The target was the MATH domain of MATH domain and coiled-coil domain-containing protein At3g58340, from Arabidopsis thaliana.

Target sequence: DKKFCWEIKNFSSLNSERCHSVPVVIGDCKWRLVAFPKGYKADYLSLYLEVADFKSLPSGWRRYVKFRACIVNQLSQELSVQQETQRWFDQNAPGWGFENMLLLTELNAKDGGFLVNGQVMIVAEV

Starting nanobody sequence: EVQLVESGGGVVQPGGSLRLSCAASGFTFSKYYMSWVRQAPGKGPEWVSYISARRGRTRYADSVKGRFTISRDNSKNTLYLQMNSLRPEDTALYYCAKPGEGPPGSPFRLSSQGTLVTVSS

Modelled complex:
């Protein structure tokens, strides 16, 4: 098990459709978080765990992962949003996660606690 | 197995009220925010309302603000939508929704049959 934090700075200024954390080595491969700050339908922040170099892995590779993700409420911990899943990752599904991780109107709410000083904090445990 | 079962829909005249319920099972209800989504005939799904897992923070689509109230009872694993001052444009199949999971690029998925609300004179 490995726990790591991803601080997305200048969140409101992001122009790209997706962004990534720095990869973390867990076991014998590299994992990263992938966020879609505008979501696929622009209603939600989407958040996924992905094998960072999956194309370089041997054919037929598989990894069983328990993944827990938390969008931190920086003003009140009990308002943090958590989701968890466990599954096999493989060449057909190298990424998996939560398309509807947090409603963007809630994330962007003034004094709502998720967006503080332009920064969103995500904690993951793999 | 996650199950969400909606009830409380029906036929009502404009200006009327209905209260929808959603019974949840197969997951720890109190850990997840919940939403109501509706789908009118011939249209795609429309987000209606949101309630946080704890402390009752709520959000509403502009089209329903002031008329609809989302609530939850975590001890009963139940989500509610109180709908007042109903209008013909509120006619739709209503679904409760748990945050979902899947590979990147998956469309929003409704996990239930929904409950039909018809508003007509």

All structures and changes in binding described here were predicted, not measured.

The first variant, R109K, was predicted to be a neutral change. Binder Arg109 had no stable contact with the target, and the lysine variant could not be placed reliably enough to compare contacts. The starting design remained the running best.

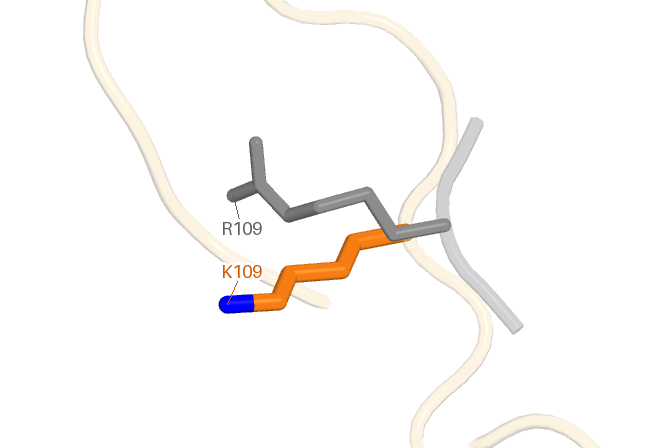
Close-up of R109K, with the old side chain gray and the new one orange; target residues, blue in other close-ups, are too distant to appear. These views use one predicted model apiece and draw its polar contacts as dashes; only those that persist from model to model count as bonds in the text.

With G100M/E101S/P103L/P104L in place, the target was predicted to be engaged far better than by the running best. In the binder's CDR3 loop, Ser101 kept the glutamate's hydrogen bond to target Thr85 and added one to Trp96. Binder Leu103 reached target Ala93 as well as Trp96. Binder Leu104 retained the proline's packing against target Tyr48 and Gly95, added Phe36, and formed a backbone hydrogen bond with Gly95. The backbone of binder Met100 bonded to target Asn100.

Leucine offers a longer nonpolar side chain and a backbone NH that proline lacks, which plausibly suited this aromatic patch, though no single substitution could be credited. All four were carried forward.

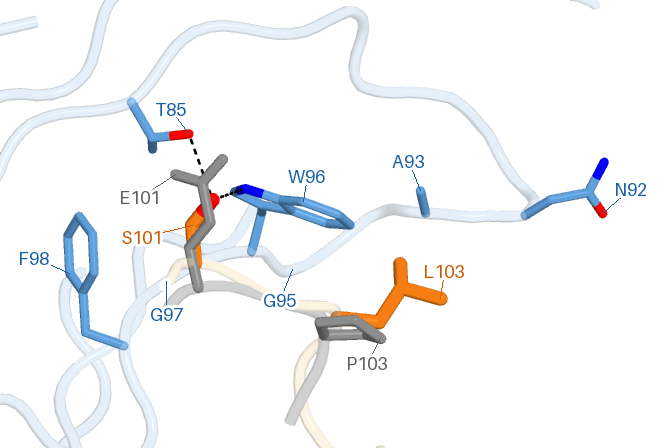
E101S and P103L beside target Thr85, Ala93, Trp96 and Phe98.

Compared with the running best, the binder carrying R54H/G105I showed a large loss of predicted affinity. Binder Arg54 had only grazed target Glu78 and Leu79, while the Gly105 backbone had hydrogen-bonded to target Tyr40. The variant gave no dependable bound structure. A branched side chain may have been hard to fit in place of glycine, but the two effects could not be separated, and both substitutions were dropped.

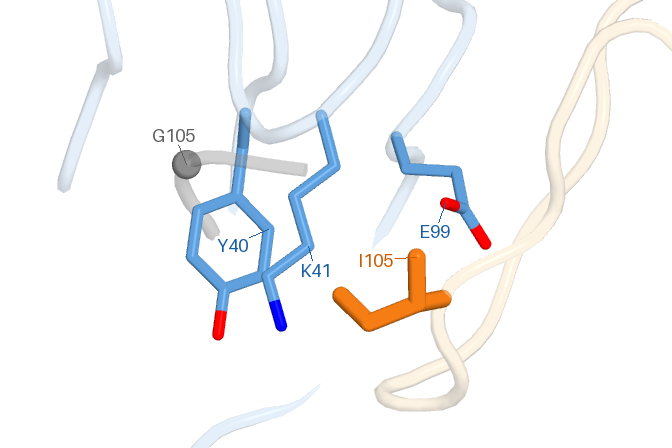
G105I near target Tyr40, Lys41 and Glu99, with the old binder superimposed on the new pose.

The substitution set Y33F/F108R outperformed the running best in the predictions. Binder Tyr33 had rested against target Tyr44, Val81 and Met101 and hydrogen-bonded to the Asn100 backbone. Phe33 kept that packing and met target Asn100 without the bond, suggesting that this largely nonpolar site did not need the hydroxyl. Binder Arg108 lay against target Glu99, as the phenylalanine had, but lost contact with Asn100. A positive charge near that glutamate may have helped. The pair joined the running best.

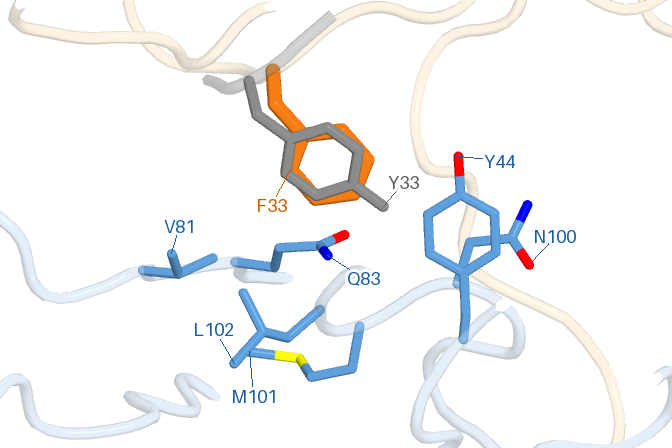
Y33F among target Tyr44, Val81, Asn100 and Met101.

Modeled next was S101Q/S106D, which probably impaired predicted binding. Binder Gln101 kept the hydrogen bonds to target Thr85 and Trp96 and added one to the Glu84 backbone. However, it no longer packed against Thr85, and binder Pro99 lost its contact with target Gln83. Binder Asp106, like the serine, only skimmed target Tyr40 and Glu99, although its negative charge may have been unwelcome near the latter. Neither substitution was kept.

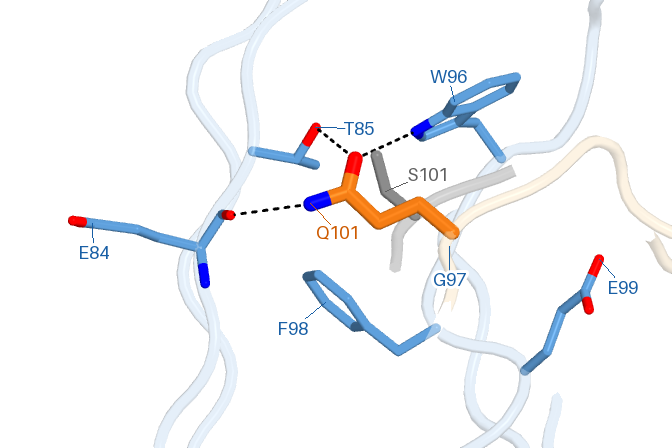
S101Q with target Glu84, Thr85, Trp96 and Phe98.

For G105W, the computed verdict was strongly detrimental. Binder Gly105 had lain in light contact with target Tyr40, and with tryptophan there, no reliable binding arrangement emerged. This single substitution suggested that the loop needed glycine's small size or backbone freedom, and glycine stayed.

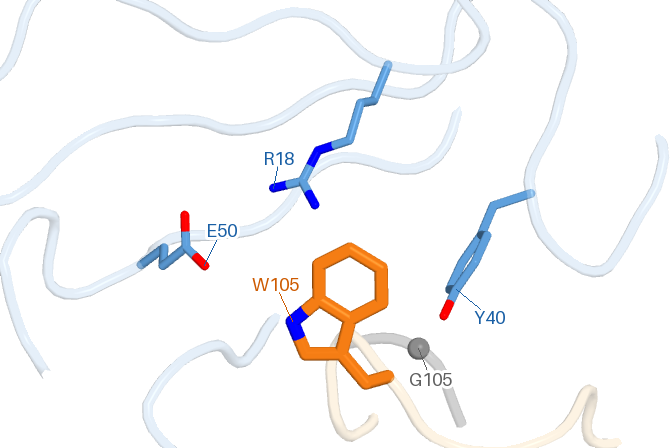
G105W near target Arg18, Tyr40 and Glu50.

R57L/M100S/G102M/L103S amounted to a large predicted setback. Binder Leu57 touched target Glu106 but could not replace the arginine's salt bridge, and binder Ser103 kept contact with target Trp96 while losing Ala93. Binder position 100 remained peripheral, and Met102 preserved the backbone bond to target Gly97 while reaching Glu99. Salt bridges from binder Lys31 to target Glu84 and from binder Arg55 to target Glu78 also disappeared. Lost charge pairing and nonpolar contact may together have outweighed the hydrogen bonds gained elsewhere. The set was discarded.

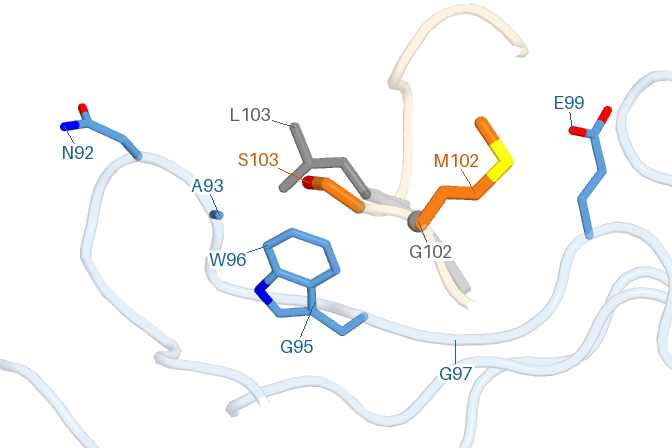
L103S and G102M beside target Ala93, Trp96, Gly97 and Glu99.

With F33S/S101Q in place, the target was engaged about as well as by the running best, according to the prediction. Binder Ser33 gave up all the ring's packing against target Tyr44, Val81, Asn100 and Met101, while binder Gln101 again reached the target's Glu84 backbone. The binder shifted, bringing its framework Pro45 against target Asp43 and Leu103, while its Trp47 and Tyr50 left that leucine. The new contacts may have compensated, so a similar outcome need not mean a similar interface. The running best was unchanged.

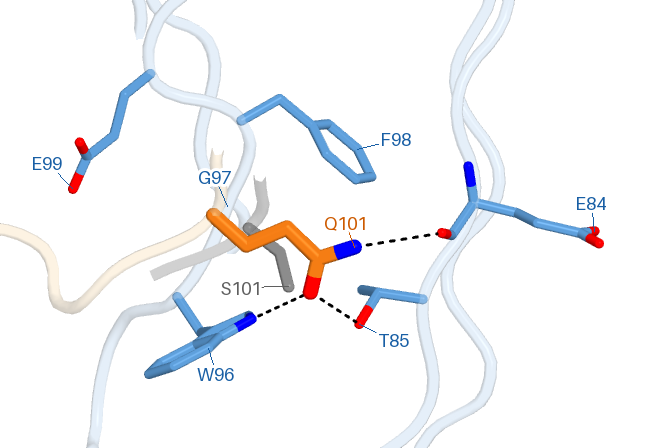
S101Q near target Glu84, Thr85 and Trp96.

Relative to the running best, the binder carrying R59L/G102F suffered a large drop in computed affinity. Binder Leu59 lost the arginine's salt bridge to target Glu106 but lay against target Leu103, Thr105 and Glu106. Binder Phe102 kept the backbone bond to target Gly97, yet its ring found no packing partner. Binder Ser101 lost its hydrogen bond to target Trp96, and the salt bridges of binder Lys31 and Arg55 broke. Bulk at position 102 may have disturbed the loop, although it was not tested alone. Neither substitution was retained.

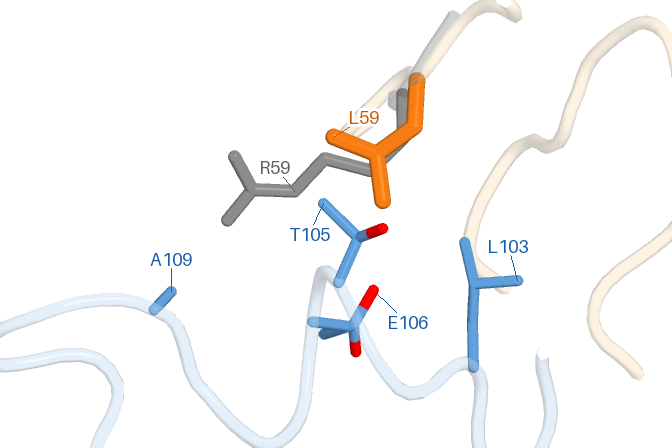
R59L facing target Leu103, Thr105, Glu106 and Ala109.

The substitution P99Q was predicted to underperform the running best by a wide margin. Binder Gln99 kept the proline's contact with target Gln83 and even added a hydrogen bond to it. But the binder moved, its Phe33 leaving target Tyr44 and Met101 and its Lys31 parting from target Glu84. Proline, whose rigid ring perhaps held the base of CDR3 in a useful shape, was kept.

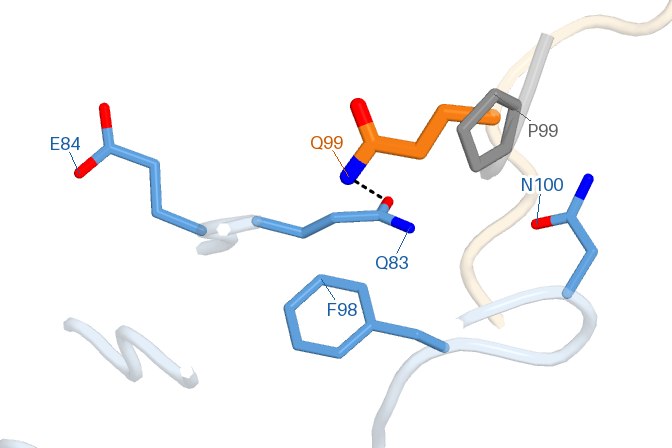
P99Q with target Gln83, Glu84, Phe98 and Asn100.

When S101E/L103P was modeled, it appeared to impair binding severely. These substitutions restored two starting residues. Binder Glu101 still hydrogen-bonded to target Thr85 and Trp96 but lost packing against Thr85 and Phe98, and binder Pro103 no longer reached target Ala93. The binder also shifted, drawing its Phe33 away from target Tyr44 and Met101. The result supported keeping binder Ser101 and Leu103 without showing which mattered more.

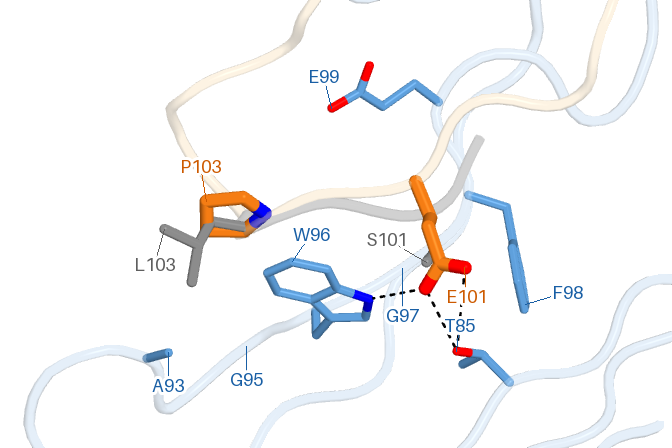
S101E and L103P beside target Thr85, Ala93, Trp96 and Phe98.

The computed verdict on R55W was that it was probably detrimental. Binder Trp55 lay against target Glu78 and Leu79 as the arginine had, but its neutral ring could not form the salt bridge with Glu78. The pairing of binder Lys31 with target Glu84 was lost too. Charge seemed more useful here than aromatic surface, and Arg55 stayed.

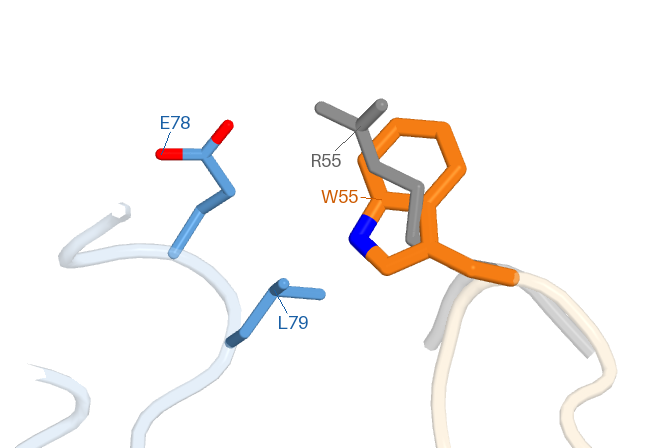
R55W next to target Glu78 and Leu79.

R59Y came out as a predicted improvement. Binder Tyr59 gave up the salt bridge to target Glu106 but spread across target Leu103, Thr105 and Glu106. Nearby, binder Tyr50 gained packing against target Tyr44 and a hydrogen bond to Glu106. A broad ring apparently suited this surface, perhaps because binder Arg57 could still pair with the glutamate. Since the salt bridge at position 59 was dispensable, G102F became the likelier cause of the earlier R59L/G102F loss. R59Y was carried forward.

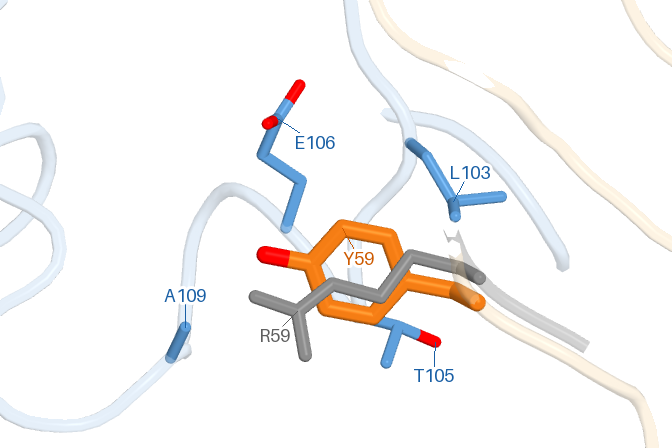
R59Y facing target Leu103, Thr105, Glu106 and Ala109.

With M100G in place, predicted engagement of the target roughly matched that of the running best. Both methionine and glycine at this binder position merely brushed target Gly97, Phe98 and Glu99. The methionine side chain therefore seemed to contribute little, despite having arrived as part of a large gain. The running best kept Met100.

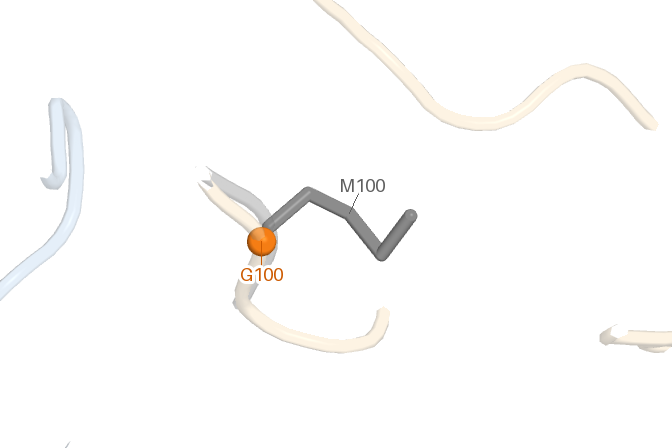
M100G, with no target residue near enough to be drawn.

Against the running best, the binder carrying G105F showed a loss of predicted affinity. Binder Phe105 preserved the backbone hydrogen bond to target Tyr40 and added packing against Phe36 and Tyr40, while binder Phe33 lost target Val81. The local contacts did not explain the decline, but it fitted the idea that the loop benefited from glycine's flexibility. The substitution was not adopted.

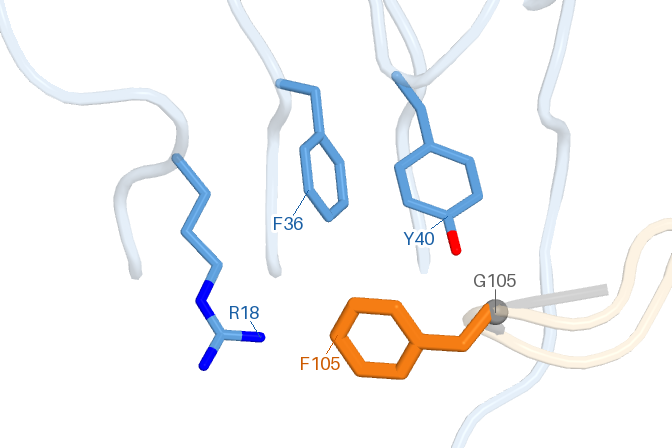
G105F near target Arg18, Phe36 and Tyr40.

The best design overall carried Y33F/R59Y/G100M/E101S/P103L/P104L/F108R and was predicted to bind far better than the starting nanobody, with a confidently modeled interface.

Final sequence: EVQLVESGGGVVQPGGSLRLSCAASGFTFSKYFMSWVRQAPGKGPEWVSYISARRGRTYYADSVKGRFTISRDNSKNTLYLQMNSLRPEDTALYYCAKPMSGLLGSPRRLSSQGTLVTVSS

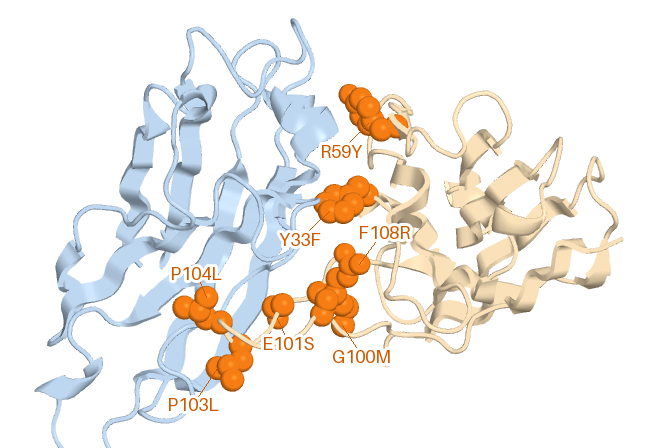
The final complex, with the target pale blue, the binder pale orange and the side chains that differ from the start as orange spheres.

For this target, the predictions favored a CDR3 combining a defined backbone shape with nonpolar packing. That meant binder Pro99 against target Gln83, a small polar Ser101 bonding to target Thr85 and Trp96, and leucines at binder positions 103 and 104 covering target Ala93, Trp96, Phe36 and Tyr48. Binder Gly102 and Gly105 supplied backbone hydrogen bonds to target Gly97 and Tyr40, and binder Arg108 sat by target Glu99. Position 100 accepted either methionine or glycine.

Outside that loop, they favored aromatic binder residues: Phe33 against target Tyr44, Val81 and Met101, although a shifted variant managed without it, and Trp47, Tyr50 and Tyr59 around target Leu103. Positive charges at binder positions 55 and 57 complemented target Glu78 and Glu106. The predictions argued against bulk at binder position 105 and possibly 102, against glutamine in place of Pro99, against reverting Ser101 and Leu103 together, and, less firmly, against giving up Arg55 or Arg57.